Swapping residues in a nanobody against a DUF4864 protein

The target is a DUF4864 domain-containing protein from Rhodobacterales: MLSLTAVLSGSATLSAVMAMAQEDRGAAIRSVIDRQLEAFRAGDLPRAYGFVSRRIRGQLHSPQLFAQLMLTGFPMVWDPKRVTFLPLRQDGGATRQRVLIRDAGGQTHVLEYDMADAGGTWQIDGVRTLPAVGLGLHRAARAE

The starting nanobody, numbered sequentially along its chain: EVQLVESGGGLVQAGGSLRLSCVASGITISDDAMAWYRQPPGNERDWVATIDGRVKVYADSVKGRFTVSRDNAKNTLYLQMNSLEPEDTATYYCWDEDRDIWGQGTLVTVSS

The predicted pose of the binder on its target:
């Protein structure tokens, strides 16, 4: 909880606008991830798939394949007991959101979401566990 | 009364170490996601580290130098800060994210 008070006449208004824009972006990204998690919990696979970027949907072509990959690689998203958002990150032009998810068994997982801005709408452009297993949406298995 | 109280800040030479403590009263923090933030002079608060269960995550700027931990018997969150740099100068705050409760902060000054 920090306040930056600009003493110069016009600076306070510009600072407030920038802070609101940054918070709006963060809130929009959190909302997308929250709504996808809600869709998984409800078993609403078309809705969960609808939050995924055009790029990923072009690779998968199927909500059913998407759901199977998420079940196999990311079982914790289907019944999260706690969701904690870490600060939004910018990594060389990529927008990334780290999320802690506590699963039904009480184990906490670190997920990192790649987020893409598609014309004012945020979409999920990838997800991985941290420390990264190097699989994007695919869980580390025999294919490692 | 519910409080988080940070301590252990002070003046330290670059390359030195400090351990910060955050003692909770009025709540039990053992099952909570807990974080350290810092506010450099004239800047916004920056995330430093989060602990949730056995999972610990760090900002890139402190990874490998700082360690977050907690002692549930003492209801206390710690931040061990090693290899301190002048850029680490800030007021350090603990935060119980689940309850949205902040401590009042402890100042760390790292001199070159």
């Amino acid at each position: 909880m920090l306040s930056l008070t600009a003493v110069l006449s016009g600076s306070a208004t510009l600072s407030a606008v920038m802070a609101m824009a940054q918070e709006d972006r963060g809130a929009a990204i959190r909302s997308v991830i929250d709504r996808q998690l809600e869709a998984f919990r409800a078993g609403d696979l078309p809705r969960a798939y609808g939050f995924v970027s055009r790029r990923i949907r072009g690779q998968l072509h199927s909500p059913q394949l998407f759901a199977q990959l998420m079940l196999t690689g990311f079982p914790m998203v289907w019944d999260p007991k706690r969701v904690t958002f870490l600060p939004l990150r910018q990594d060389g032009g990529a927008t990334r959101q780290r999320v802690l998810i506590r699963d039904a068994g009480g184990q906490t997982h670190v997920l990192e979401y790649d987020m893409a801005d598609a014309g004012g709408t945020w979409q999920i452009d990838g997800v991985r566990t941290l420390p990264a297993v190097g699989l994007g949406l695919h869980r580390a298995a025999r294919a490692e | 009364e519910v409080q988080l109280v940070e301590s252990g800040g002070g003046l330290v030479q670059a390359g030195g170490s400090l351990r910060l403590s955050c003692v909770a009263s009025g709540i039990t923090i053992s099952d909570d996601a807990m974080a350290w933030y810092r506010q450099p002079p004239g800047n916004e608060r920056d995330w430093v580290a989060t602990i949730d269960g056995r999972v610990k995550v760090y900002a890139d700027s402190v990874k490998g130098r700082f360690t977050v931990s907690r002692d549930n018997a003492k209801n206390t969150l710690y931040l061990q800060m090693n290899s301190l740099e002048p850029e680490d100068t800030a007021t350090y705050y603990c935060w119980d994210e689940d309850r949205d409760i902040w401590g009042q902060g402890t100042l760390v000054t790292v001199s070159s």

All structures and binding outcomes here are predictions from modeled complexes, not measurements.

1. The binder's D52, in CDR2, forms salt bridges with the target's R82 and R102 and rests against its T108. Does D52I reduce predicted binding? Yes, sharply, and the starting design remains the incumbent. The variant has no reliable pose. Isoleucine cannot pair with arginine, so the swap probably leaves two positive charges without their shared partner.

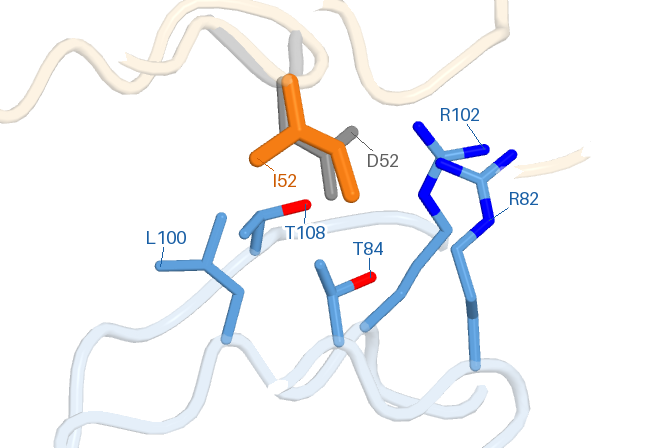
D52I on the earlier pose near target R82, R102 and T108, with the old side chain gray, the new one orange and target residues blue. Dashes in these pictures mark polar contacts in a single prediction; some don't hold up in repeat predictions, and the text doesn't count them.

2. The binder's R54, also in CDR2, makes no lasting contact with the target. Does R54N weaken or strengthen the modeled association? It strengthens it, and this design becomes the incumbent. N54 makes no lasting contact either, but the binder's D52 gains a hydrogen bond to target T108. Shedding a positive charge may also help the loop approach an arginine-rich surface.

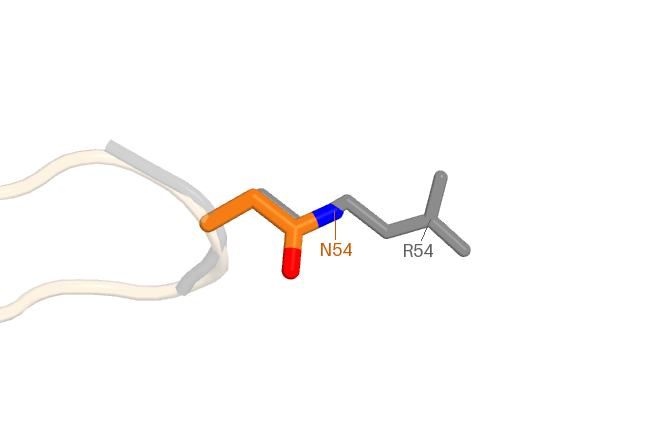
R54N, with no target residue close enough to draw.

3. In the incumbent, CDR1's D31 makes backbone hydrogen bonds to target R82 and R102 and a salt bridge with R102, while D52 engages both arginines and T108. Is a design with D31Y and D52E predicted to be tighter or looser? Far looser, so both swaps are dropped. No convincing pose emerges. Tyrosine removes one negative charge and glutamate pushes the other farther out; either could be responsible.

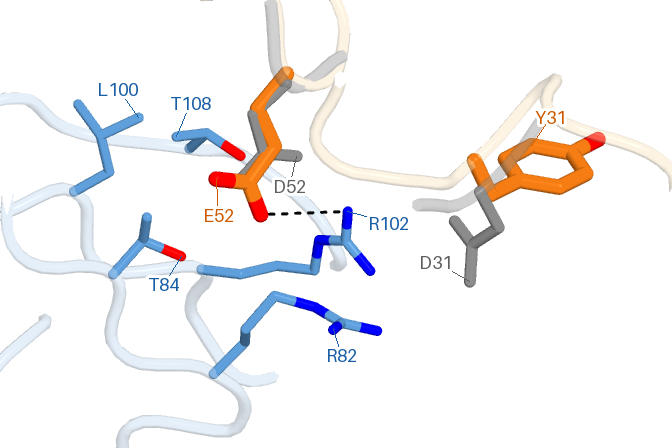
D31Y and D52E near target R82, R102 and T108.

4. The binder's V57, in CDR2, sits against target L86. Does V57L retain, exceed or fall short of the incumbent's predicted binding? It falls far short and is discarded. The binder no longer settles into a dependable position. Leucine is hydrophobic too, but it is longer and branches farther from the backbone, which suggests that shape matters at this spot.

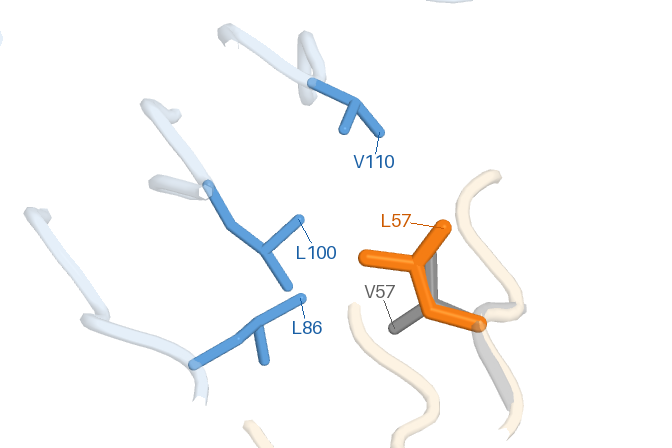
V57L on the earlier pose, near target L86, L100 and V110.

5. The incumbent's D52 pairs with target R82 and R102, and both touches and hydrogen-bonds to T108. What happens to predicted affinity when D52G is introduced? It falls steeply, and D52 stays. The pose becomes uncertain. Glycine has no side chain to cause a clash, so the likely problem is losing aspartate's interactions, perhaps along with some loop rigidity.

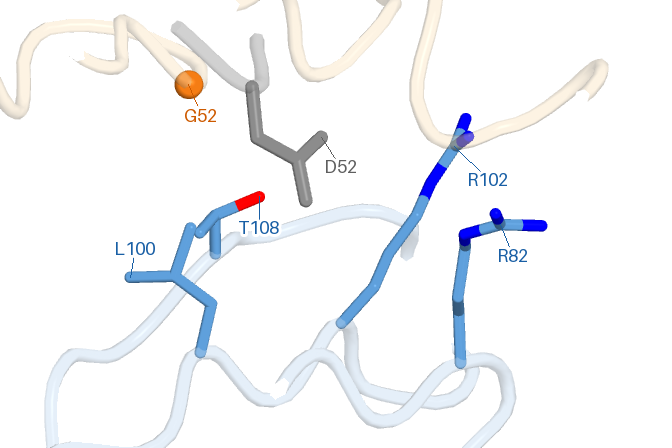
D52G near target R82, R102 and T108.

6. While the binder's D52 holds the two target arginines, its E97, in CDR3, only grazes target T84. Do D52Y and E97Y together reduce predicted binding? Yes, greatly, and neither is kept. The model cannot place this design with confidence. Losing D52 has been enough to do that alone, so the result says little about tyrosine at 97.

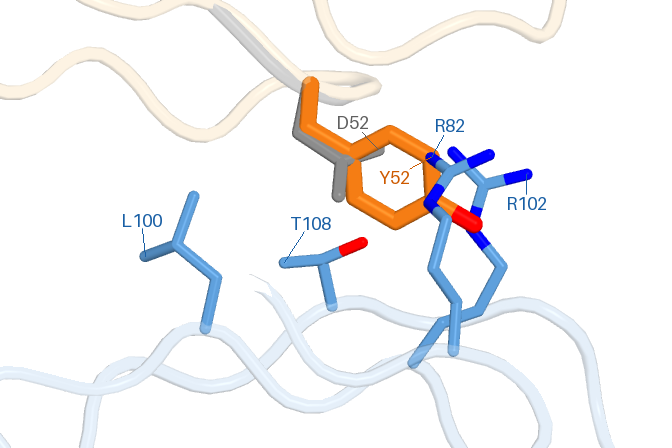
D52Y on the earlier pose, near target R82, R102 and T108.

7. In the binder's CDR3, E97 brushes target T84, and D98 lies against target R82 in a salt bridge. Do E97I and D98G weaken or strengthen the modeled association? They strengthen it, giving a new incumbent. I97 now packs against T84, while G98 has no steady contact and the binder's D31 loses its backbone hydrogen bond to target R102. Better nonpolar packing or a more flexible loop may outweigh these losses, but the two swaps cannot be separated.

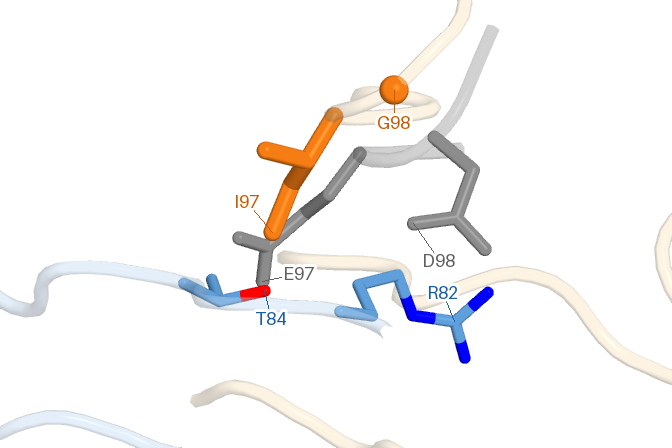
E97I and D98G near target R82 and T84.

8. The binder's V57 still rests on target L86. Is the V57I design predicted to be tighter or looser than the incumbent? Looser, so valine stays. I57 keeps the L86 contact, but the binder shifts and its V55 picks up target V110. Isoleucine preserves valine's branching near the backbone, which may explain why it fares better than leucine, yet even one extra carbon seems hard to accommodate.

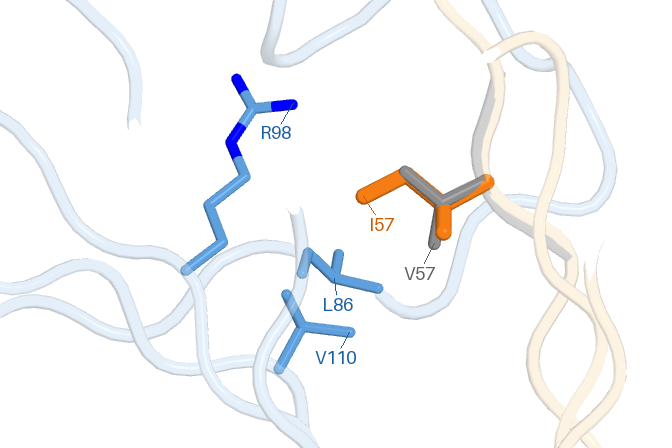
V57I near target L86, R98 and V110, with the old binder laid onto the new pose.

9. The incumbent's D52 contacts target R82, R102 and T108, and its I97 lies against T84. Does a design with D52H and I97V retain, exceed or fall short of its predicted binding? It falls far short and is set aside. No trustworthy pose is found. Histidine can hydrogen-bond but offers the arginines no negative charge, making it the likelier cause, though the shorter valine may contribute.

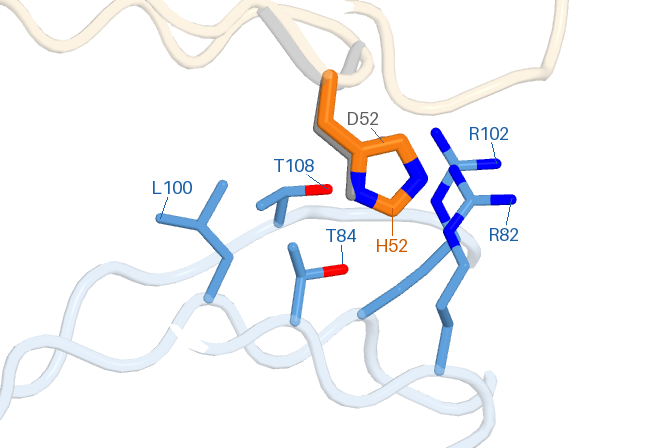
D52H on the earlier pose, near target R82, R102 and T108.

10. The binder's V57 and I97 pack against target L86 and T84, respectively. What happens to predicted affinity with V57F and I97H? It drops heavily, and the incumbent stands. The binding position is left unresolved. Since smaller enlargements at 57 already hurt, crowding by phenylalanine is a plausible reason, and histidine's share is unknown.

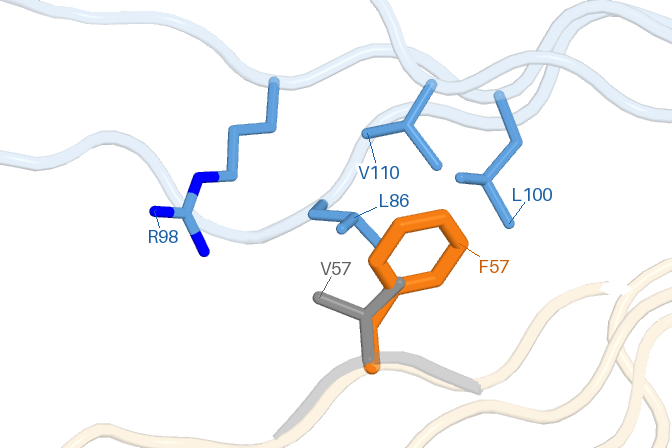
V57F on the earlier pose, near target L86, L100 and V110.

11. In the binder's CDR2, V55 leans on target T108 and Y58 just reaches target R98. Do V55Y and Y58R reduce predicted binding? Yes, severely, so both are dropped. The design lacks a reliable pose. A ring at 55 may be too bulky, and an arginine at 58 may repel the target's R98; either or both could be at work.

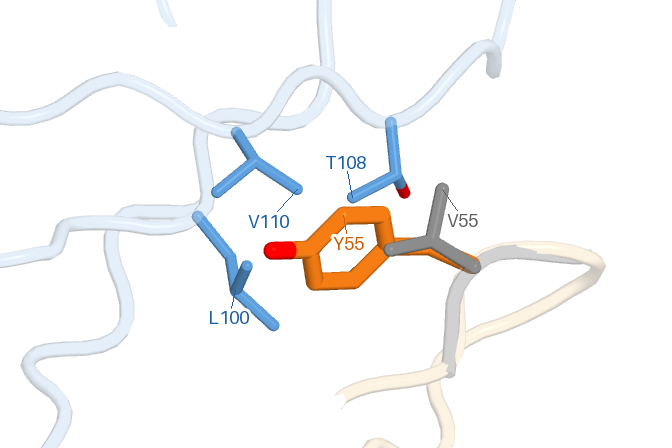
V55Y on the earlier pose, near target L100, T108 and V110.

12. The binder's G53, in CDR2, makes only glancing contact with target R102. Does G53R weaken or strengthen the modeled association? It weakens it, and glycine stays. R53 packs against R102, bringing two positive charges together. The pose moves, and although the binder's D31 regains its backbone hydrogen bond to R102, D52 loses its salt bridge with target R82. Bulk and repulsion probably both disturb the fit.

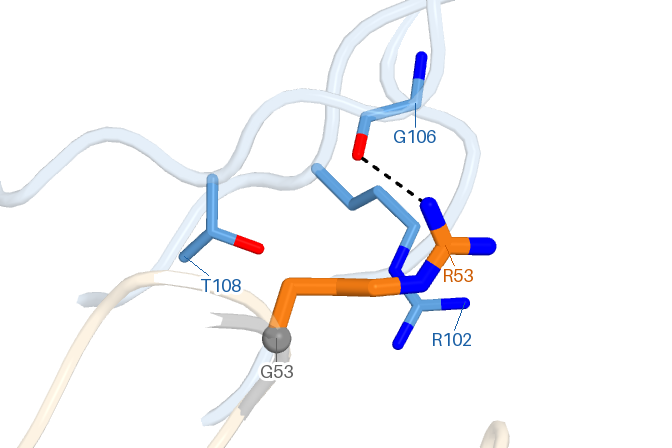
G53R near target R102, G106 and T108, with the old binder laid onto the new pose.

13. The incumbent's D31 makes a backbone hydrogen bond to target R82, and its V55 touches T108. Is a design with D31L and V55F predicted to be tighter or looser? Much looser, and it is not carried forward. No pose can be assigned with confidence. This is another aromatic ring at 55, so crowding is a reasonable guess, but removing an acid near the arginines could matter too.

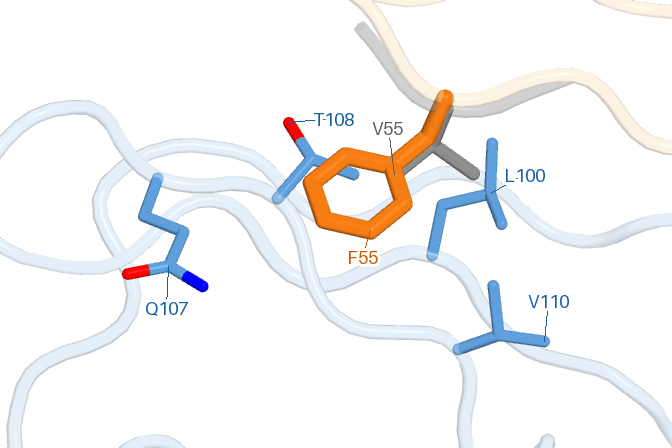
V55F on the earlier pose, near target L100, T108 and V110.

14. The incumbent's G53 lies at the edge of contact with target R102. Does G53Y retain, exceed or fall short of its predicted binding? It falls far short, leaving the incumbent in place. Y53 settles against target G106 and Q107 as the binder shifts. The binder's N54 gains a hydrogen bond to the backbone of target T108, and V55 reaches target V110. These additions do not compensate, which suggests that even an uncharged side chain here displaces the loop.

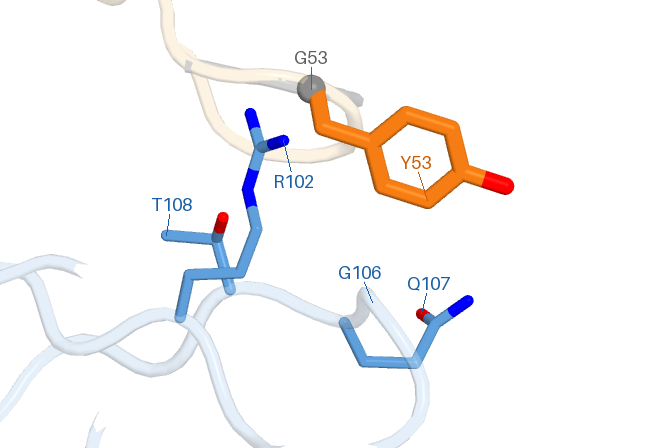
G53Y near target R102, G106 and Q107, with the old binder laid onto the new pose.

15. In the binder's CDR3, I97 rests on target T84, while R99 has no lasting target contact. What happens to predicted affinity with I97Y and R99H? It rises, and this design takes over as incumbent. Y97 also packs on T84 and H99 stays out of steady contact, so the contacts do not explain the gain. A broader ring against threonine or less positive charge on the binder might help.

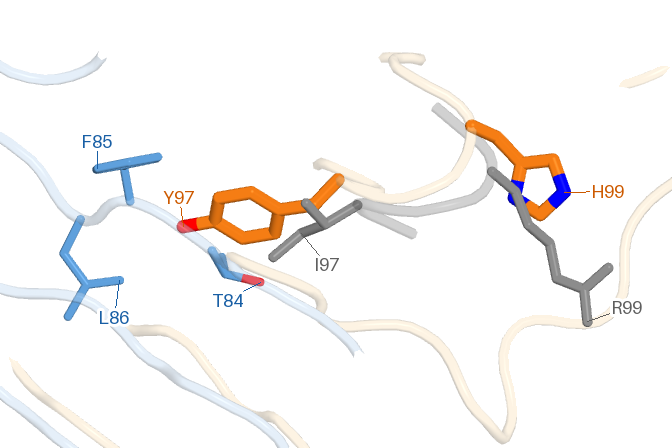
I97Y and R99H near target T84, F85 and L86.

16. The binder's A33, in CDR1, lightly touches target R82 and T84, and its G98 has no steady partner. Do A33V and G98D reduce predicted binding? Yes, and both are dropped. V33 presses on R82 and D98 bridges to it again, but the pose shifts and the binder's D52 loses its own bridge to R82. Both aspartates shared that arginine in the starting design, so valine's bulk may be the disturbance, though it is not tested alone.

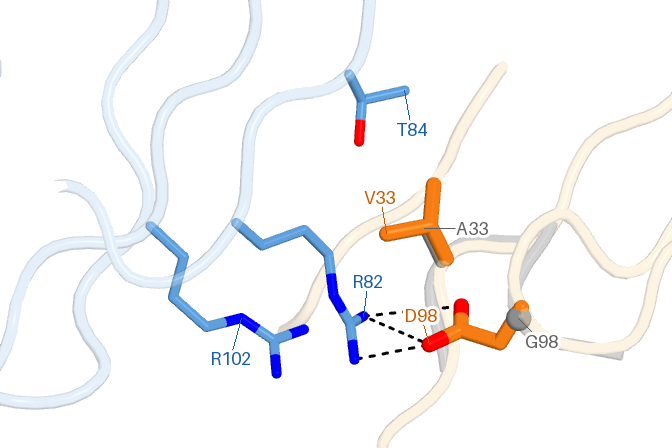
A33V and G98D near target R82, T84 and R102, with the old binder laid onto the new pose.

17. The incumbent's G53 skims target R102, and its Y97 lies on T84. Do G53L and Y97E weaken or strengthen the modeled association? They weaken it greatly, and the incumbent holds. L53 packs against R102, E97 keeps contact with T84, and the binder's D31 gains a salt bridge with target R82 and a backbone hydrogen bond to R102. The contacts alone do not account for the loss. The loop may need glycine's flexibility, and glutamate may suit T84 less than a ring does.

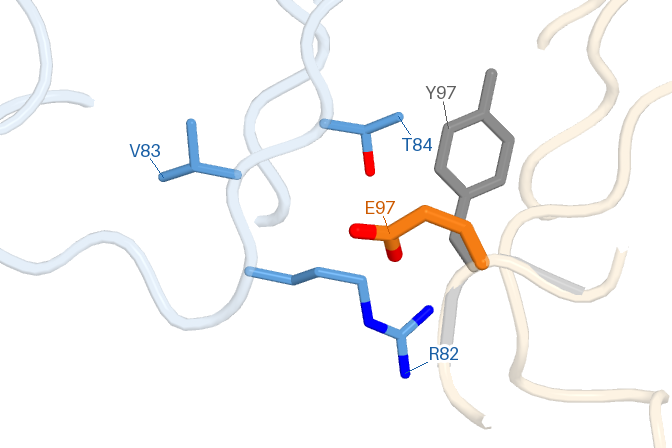
Y97E near target R82, V83 and T84, with the old binder laid onto the new pose.

18. The binder's V55 sits against target T108, and Y97 against T84. Is a design with V55I and Y97E predicted to be tighter or looser than the incumbent? Far looser, so neither swap is kept. I55 touches T108 and also target A132, and E97 stays on T84, but the pose shifts and the binder's K63 comes close to the like charge of target R98. That repulsion, extra bulk at 55 or the lost ring could each contribute.

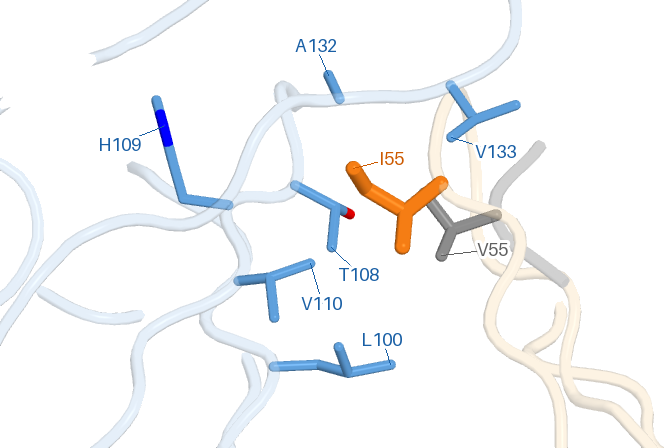
V55I near target T108, V110 and A132.

The best overall is design 15, which differs from the start by R54N, E97Y, D98G and R99H. It has a confidently modeled interface and is predicted to bind far better than the starting nanobody.

Its sequence: EVQLVESGGGLVQAGGSLRLSCVASGITISDDAMAWYRQPPGNERDWVATIDGNVKVYADSVKGRFTVSRDNAKNTLYLQMNSLEPEDTATYYCWDYGHDIWGQGTLVTVSS

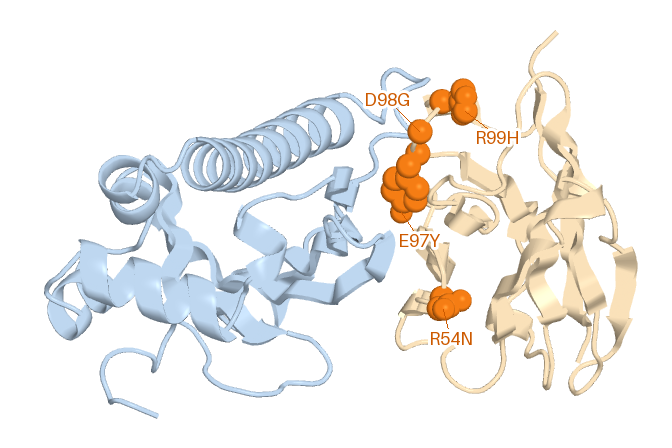
The final complex, with the target pale blue, the binder pale orange and the side chains that differ from the start as orange spheres.

Above all, the predictions favor aspartate at binder position 52, pairing with target R82 and R102 and resting on T108. Every design that replaces it loses a reliable pose. The binder's D31 engages the same arginines, though it is never swapped alone. Its D60 pairs with target R89, T50 touches L86, and W47 covers L86 and P87; these three are never varied.

Around those anchors, the predictions favor a compact CDR2: glycine at 53, valine at 57 against target L86 and, on evidence from paired swaps only, valine at 55 against T108. At 97 they lean toward an uncharged side chain such as tyrosine or isoleucine on target T84, though both gains come with a second swap. Glycine serves at 98, and replacing the binder's arginines at 54 and 99 accompanies better predicted binding. The things to avoid are added bulk in CDR2, positive charge near the target's arginines, and new contacts that cost D52 its hold on R82.